A binder at this site has to cover a chemically mixed surface, where histidines and hydrophobic side chains on strands lie beside loops carrying proline and both kinds of charge. The target is a CHRD domain-containing protein from an unclassified Novosphingobium, possibly just one domain of it, and the binder is a nanobody. Every structure and outcome here is a computed prediction, with no laboratory measurement behind it.

Target sequence: MRKIIPTLAAAAFVLIAPHAQAKPVTLTAALTGPAETGGGDADGTGGFKAEADDETGDFCFTLWAENTTKPTMAHVHEGAAGADGKPVATLEVTGKDSDSCIAMEPELVKKIIAAPQDYYVNVHTVDFPKGAVRGQLEVK

Starting nanobody: QVQLQESGGGLVQAGGSLRLSCAASGSSIRLYDMTWYRQAPGKQREWVATMFPNGFAEYASSVEGRFTLSRDNAKNTVYLQMNSLKPEDTAVYYCNLLKRTREYWGQGTQVTVSS

Backbone model:
């Protein structure tokens, strides 16, 4: 009787430990035409929701506008309610059912999370090139 | 690599005018937000005005009605026309390009408004 010795092939499994991640912070804004300082789309509305990671700078969001003409561009701006300020990020207008992700500097995300009321999202349209709808950020 | 070069600063009397230029290379200005900032000694950098890709501009309230942004896409240059200058407009003026979330800065040009 010949003994068959099975050869055990040792598969080296590289164990990838899960990265310790900071929990993302939820940022929201309700966008309206009257919130635009120079006058916006009076019937325009919109919404913004983001998941922001202040350690990595990951910023994933949904942005939409309703009762407006076609969006042409959108931004996050630095500025308190009733004031205009610098754009700090360019956003895609995704629609309600889609999202988009961008990489921000982690320090910028930290500033936004620390004082969300000093930042706003707006959407520009053909009819309102300086801005159709705007909303200040809130941490949820 | 995006590079920005400001020019046109100098000494001017109150009520006078200056035109600043920001020439860009390494990126097309028509595609991005172009912003002017200023910084007076001992103060934080202050937003002045932004020109959007659509050709429209927004201004800080302290300069609205006195300052005007324009651009020449063929020369890849943004201009800041500063009229009715006041001593409080004295600062180093910086040009900025925002590419998604990345900012590019020029070296600055000094504007001094004497009373």
């Amino acid at each position: 009787m010949r003994k068959i010795i099975p050869t055990l092939a040792a598969a080296a499994f590289v164990l990838i430990a899960p990265h310790a991640q900071a929990k993302p912070v939820t940022l929201t804004a309700a966008l309206t035409g009257p919130a635009e300082t120079g006058g916006g789309d009076a019937d325009g509305t919109g919404g913004f929701k983001a998941e922001a990671d202040d350690e990595t700078g990951d910023f994933c969001f949904t942005l939409w506008a309703e009762n407006t003409t076609k969006p042409t561009m959108a931004h996050v701006h630095e500025g308190a309610a009733g004031a205009d300020g610098k754009p700090v990020a360019t956003l895609e207008v995704t629609g309600k059912d889609s999202d988009s992700c961008i990489a921000m500097e982690p320090e910028l995300v930290k500033k936004i999370i620390a004082a969300p009321q000093d930042y706003y999202v707006n959407v520009h349209t053909v009819d309102f090139p300086k801005g159709a709808v705007r909303g200040q950020l809130e941490v949820k | 690599q995006v590079q920005l070069q400001e020019s046109g600063g100098g000494l001017v009397q109150a009520g006078g005018s200056l035109r600043l230029s920001c020439a860009a290379s390494g990126s097309s200005i028509r595609l991005y937000d172009m912003t002017w900032y200023r910084q007076a000694p001992g103060k934080q950098r202050e937003w002045v005005a932004t020109m959007f890709p659509n050709g429209f501009a927004e201004y800080a309230s302290s300069v609205e009605g006195r300052f005007t942004l324009s651009r020449d896409n063929a020369k890849n240059t943004v201009y800041l026309q500063m009229n009715s200058l006041k001593p409080e407009d004295t600062a180093v003026y910086y040009c900025n390009l925002l590419k998604r979330t990345r900012e590019y800065w020029g070296q600055g040009t000094q504007v001094t408004v004497s009373s």

Residues are numbered sequentially along each chain, not by an antibody scheme. Each step makes replacements in the running best and is compared with it.

Problem. Binder E58, in CDR2, lies near the like-charged target D84. What does E58D do?

Solution. The prediction hardly moves, and the starting design stays. Binder P53 picks up target M73, but the shorter acid remains near D84, so any repulsion probably persists.

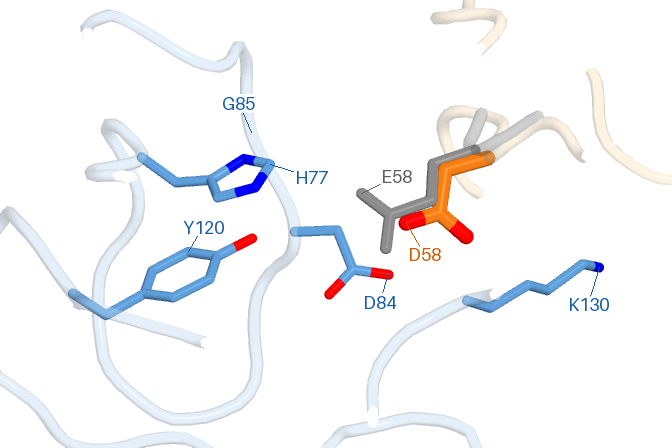
E58D near target D84 and K130, with the old side chain gray, the new one orange and target residues blue. Dashes in these pictures mark polar contacts in a single prediction; the text counts only contacts that most of the models share.

Problem. Binder F56, in CDR2, rests on target P129 and K130, and E58 still faces target D84. How does F56G/E58D fare?

Solution. A predicted gain makes this the running best. G56 only grazes P129, while binder D58, P53 and N54 settle against target D84, M73 and P129 respectively. Binder L98 loses target A89. Glycine may let the loop adjust, though it could depend on its partner replacement.

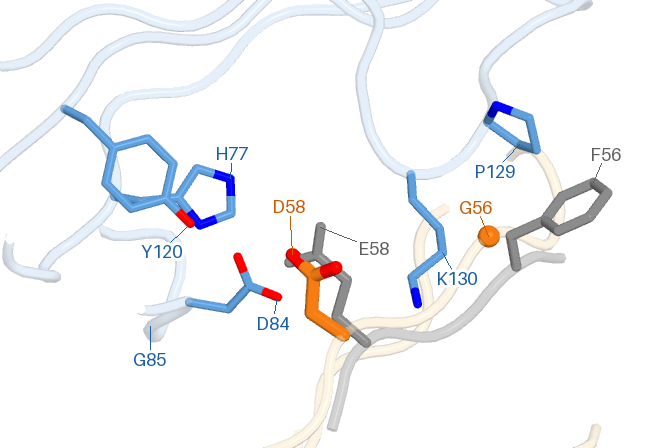
F56G/E58D with target D84, P129 and K130.

Problem. Binder L98, in CDR3, lies against target P87 and V88. What follows from L98F?

Solution. The predicted loss is large, and no reliable pose emerges. An aromatic ring is probably too bulky for the space leucine fills.

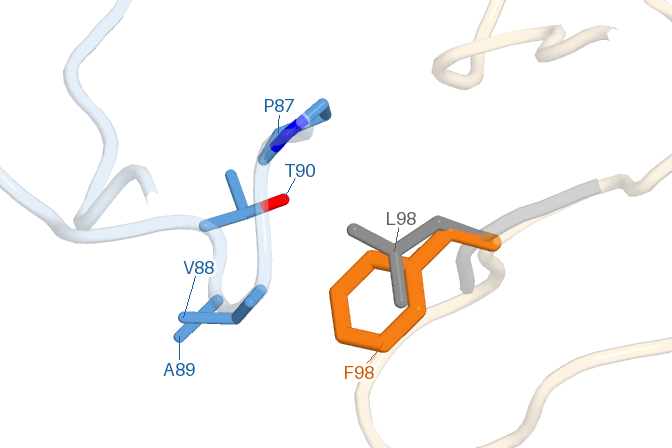
L98F laid onto the earlier design's pose, beside target P87 and V88.

Problem. In the binder's CDR3, K99 has no lasting contact and R100 forms a backbone-to-backbone hydrogen bond with target T90. What about K99A/R100Q?

Solution. The pair brings a predicted gain and is kept. A99 has no lasting contact either, while Q100 retains the bond and reaches target I102. That packing or the removal of two positive charges may help, but the replacements cannot be separated.

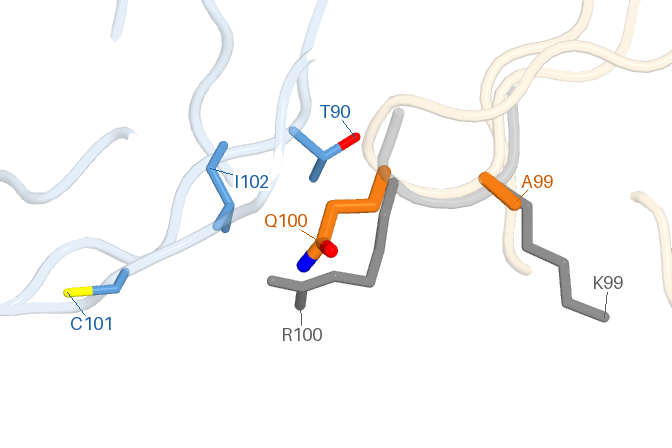
K99A/R100Q near target T90 and I102.

Problem. Binder D33, in CDR1, hydrogen-bonds to target H75 and touches both it and P87. Binder D58 sits against target D84. What does D33N/D58Y do?

Solution. It causes a large predicted loss, leaving no trustworthy pose. Asparagine may suit the histidine less well than an acid does, or tyrosine may crowd the D84 loop.

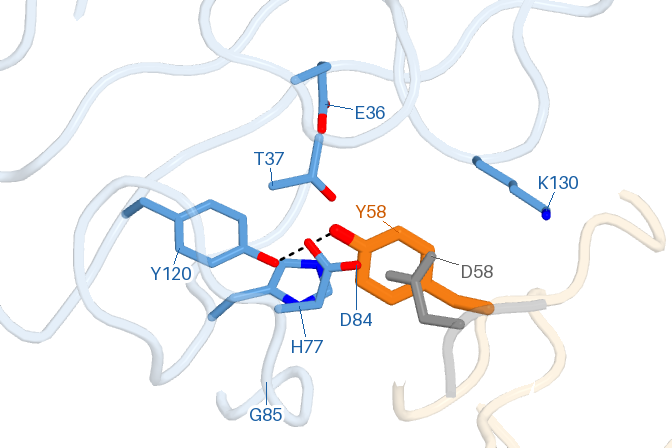
D58Y near target H77, D84 and K130.

Problem. Binder F52, in CDR2, covers target M73, H75, H77 and H124. Binder T101, in CDR3, touches target A89 and M104 and hydrogen-bonds to the A103 backbone. How does F52M/T101W fare?

Solution. Again the pose becomes uncertain, with a large predicted loss. Losing the ring over the histidines could be responsible, as could exchanging a small hydroxyl-bearing residue for tryptophan.

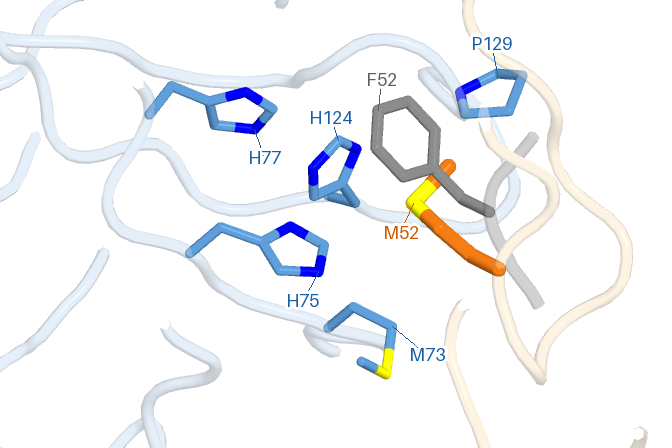
F52M among target M73, H75, H77 and H124.

Problem. Binder R102, in CDR3, has no stable target contact. What comes of R102V?

Solution. Valine gives a predicted gain and is carried forward. It makes no stable contact either, though binder E64 forms a salt bridge with target K130. The effect is presumably indirect, perhaps through loop shape or charge.

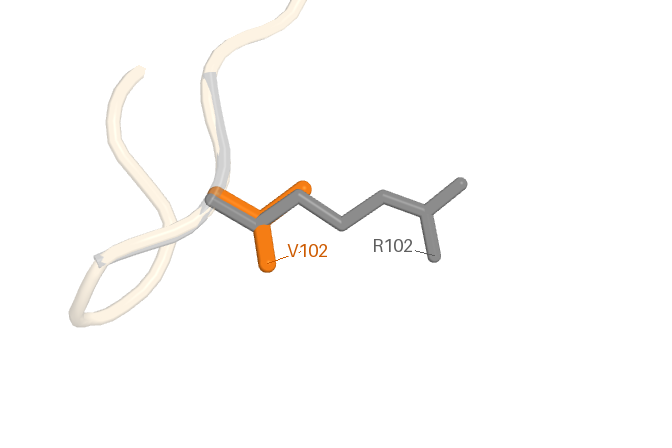
R102V, with no target residue close enough to draw.

Problem. Binder Y59, in CDR2, just brushes target D84. What does Y59D do?

Solution. A large predicted loss results. D59 still brushes D84, and the bridge from binder E64 to target K130 disappears. These contacts explain little. The added acid may be repelled, or tyrosine may support the nanobody's own structure.

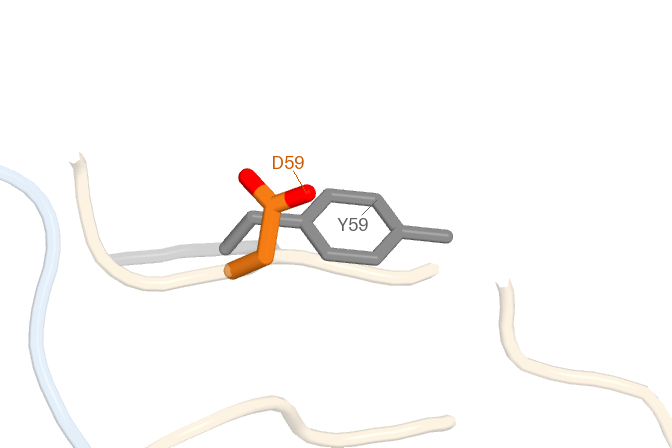
Y59D, with no target residue near enough to show.

Problem. Binder G56 grazes target P129 and K130. What happens when G56F restores the ring?

Solution. The prediction is essentially level, so glycine stays. F56 covers both residues and binder T101 adds packing on target A103, but binder N54 loses its packing on P129 and E64 its salt bridge. These shifts may cancel, and the earlier gain cannot simply be credited to glycine.

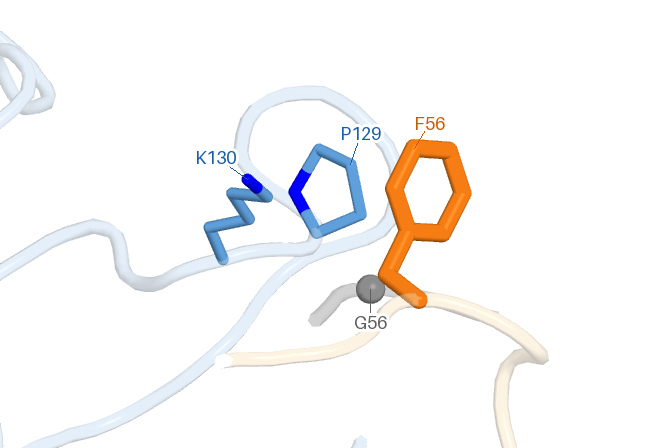
G56F beside target P129 and K130.

Problem. Binder N54, in CDR2, touches target M73 and P129 and hydrogen-bonds to the P129 backbone. How does N54S fare?

Solution. Serine produces a predicted loss. It keeps both interactions with P129, but neither it nor binder F52 now reaches M73, and binder E64 loses its bridge. The shorter side chain probably fills this edge less well.

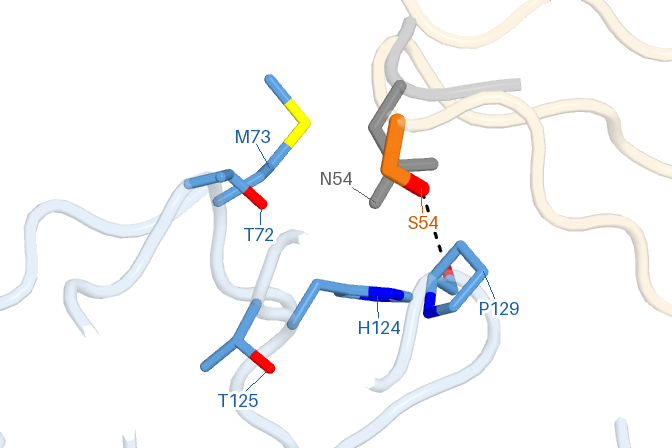
N54S near target M73 and P129.

Problem. Binder Y59 brushes target D84, while binder T101 touches target A89 and M104 and bonds to the A103 backbone. What follows from Y59K/T101K?

Solution. The predicted loss is large, and the nanobody adopts a different pose. K59 has no lasting contact, and K101 lies against target E105. Either lysine could have unsettled the original fit.

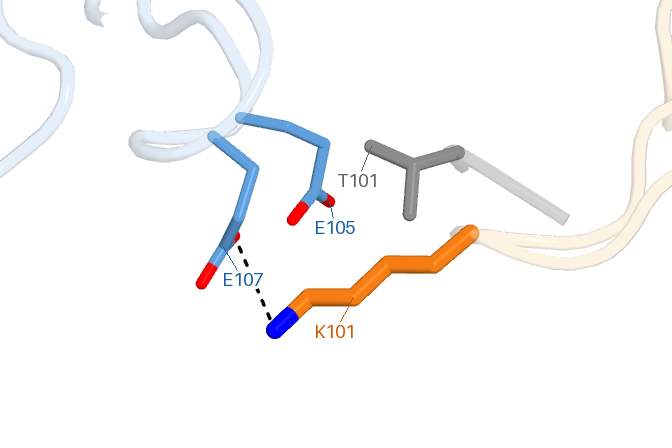
T101K near target E105 and E107, with the old binder laid onto the new pose.

Problem. Binder E103, in CDR3, makes no persistent target contact. What does E103Q do?

Solution. A predicted gain carries it into the running best. Q103 makes no persistent contact either, and the bridge from binder E64 to target K130 is lost, so that bridge seems dispensable. The contacts do not explain the gain.

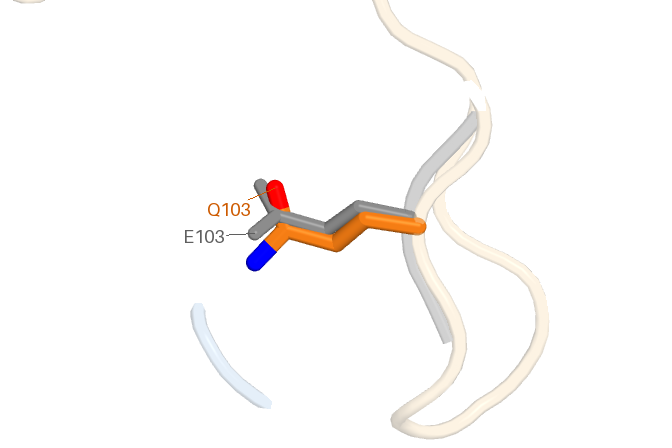
E103Q, with no target residue within drawing range.

Problem. Binder F52 spans target M73, H75, H77 and H124, and binder D58 rests on target D84. What about F52L/D58P?

Solution. Together they give a large predicted loss. P58 still touches D84, but L52 holds only H124. Poorer coverage of the histidines is a likely cause, though proline may also strain the backbone.

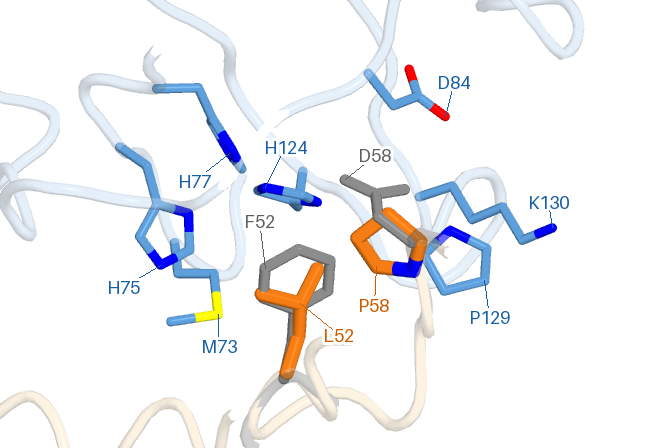
F52L/D58P with target M73, H75, H77, H124 and D84.

Problem. With binder F52 on the same target methionine and histidines, how does F52M fare alone?

Solution. This replacement is enough for a large predicted loss. M52 keeps H75 and H124 but gives up M73 and H77, and binder D58 no longer packs against target D84. A flexible chain apparently cannot stand in for a broad, flat ring.

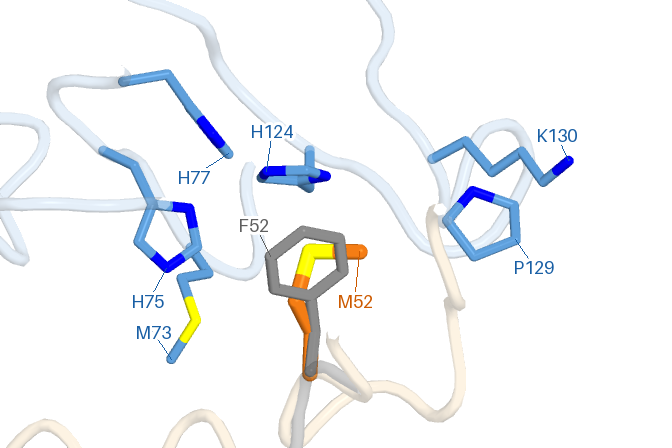
F52M beside target M73, H75, H77 and H124.

Problem. Binder T35, in CDR1, only skims target P87. What does T35I do?

Solution. Isoleucine earns a predicted gain and is kept. It sits against P87, where its larger, nonpolar side chain probably fills a gap beside the proline ring.

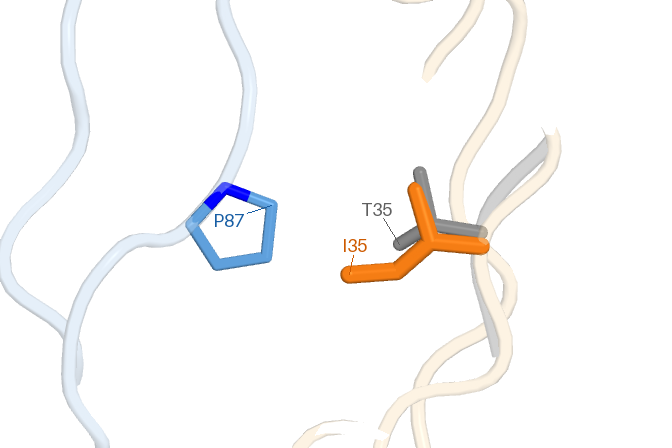
T35I beside target P87.

Problem. Binder N54 touches target P129 and bonds to its backbone, and nearby binder A57 grazes target K130. What comes of N54V/A57L?

Solution. The outcome is a predicted loss. V54 touches target T72 and P129 without the hydrogen bond, and L57 still only grazes K130. Binder D58 gains packing and a salt bridge with K130. The missing bond may matter, but serine kept it and also fell short, so shape probably counts too.

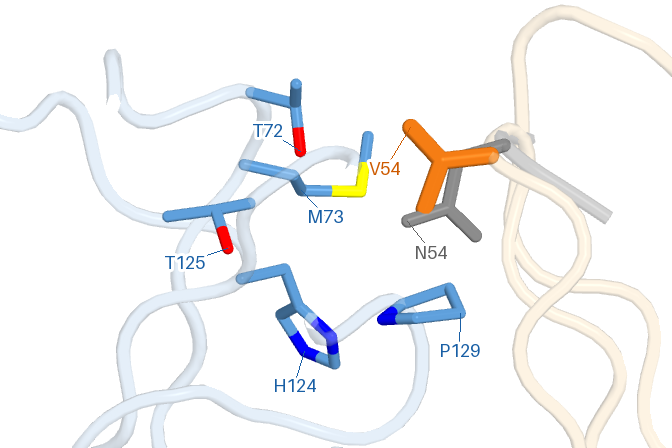
N54V near target T72, M73 and P129.

Problem. Binder F52 covers target M73 and the three histidines, and binder T101 touches target M104 and bonds to the A103 backbone. How does F52N/T101I fare?

Solution. A large predicted loss follows. N52 keeps M73, leaves the histidines and bonds to the target P129 backbone, while binder N54 switches its bond to target T72. I101 touches only target A89. Losing the ring may suffice, but isoleucine's lack of a hydroxyl could contribute.

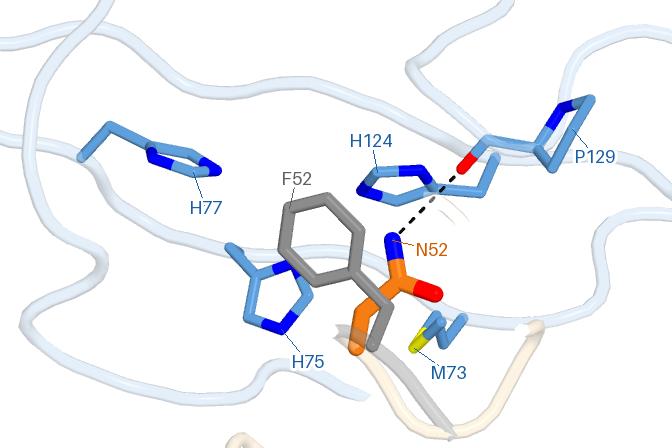
F52N among target M73, H75, H77, H124 and P129.

Problem. Binder Q100 touches target I102 and pairs backbone to backbone with target T90. What does Q100V do?

Solution. There is no real predicted change, and glutamine stays. Valine preserves both interactions, and binder T101 regains target A89. A bond made by the backbone can plausibly tolerate different side chains.

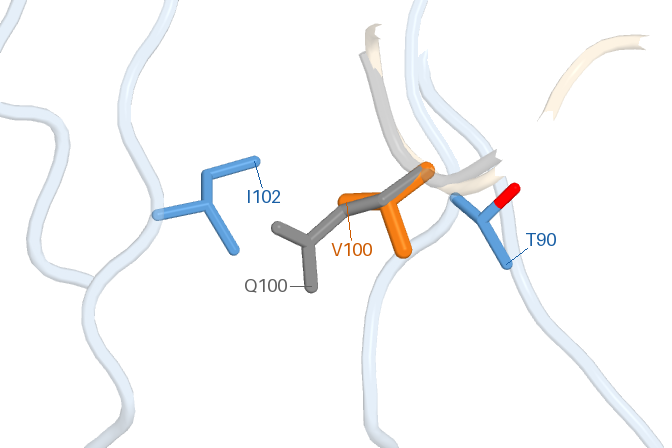
Q100V beside target T90 and I102.

The best design overall carries T35I/F56G/E58D/K99A/R100Q/R102V/E103Q. It shows a large predicted gain over the start, and its interface is modelled with confidence.

Final nanobody: QVQLQESGGGLVQAGGSLRLSCAASGSSIRLYDMIWYRQAPGKQREWVATMFPNGGADYASSVEGRFTLSRDNAKNTVYLQMNSLKPEDTAVYYCNLLAQTVQYWGQGTQVTVSS

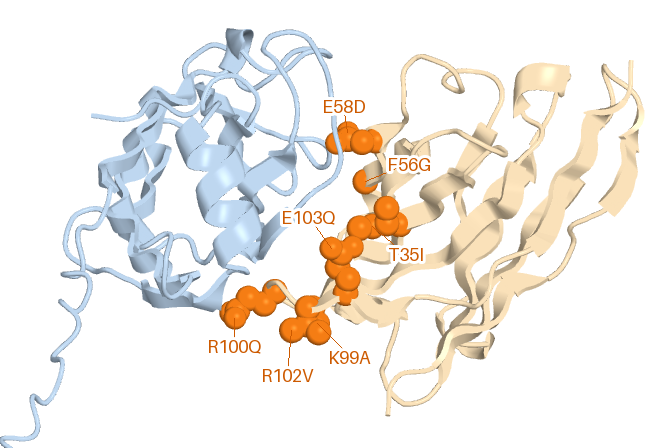
The whole final complex, with the target pale blue, the binder pale orange and side chains that differ from the start as orange spheres.

The predictions favor an aromatic ring at binder position 52, spread over target M73, H75, H77 and H124, with asparagine at 54 bonding to the target P129 backbone. Around target P87 they favor fitted nonpolar side chains, isoleucine at binder 35 and leucine at 98. Binder T50 also touches that proline, while framework Y37 and W47 meet the target's K86 loop, though none of these three is varied.

Binder D33 bonds to target H75, and T101 to the target A103 backbone. Both look worth keeping, although they are only ever replaced alongside another residue. Binder 100 pairs with target T90 through its backbone and accepts glutamine or valine, and binder 56 accepts glycine or phenylalanine. Uncharged residues are favored at binder 102 and 103, despite their lack of steady contact.

The predictions argue against giving up the ring at binder 52, enlarging 98 to phenylalanine, shortening 54 to serine or putting an acid in place of Y59.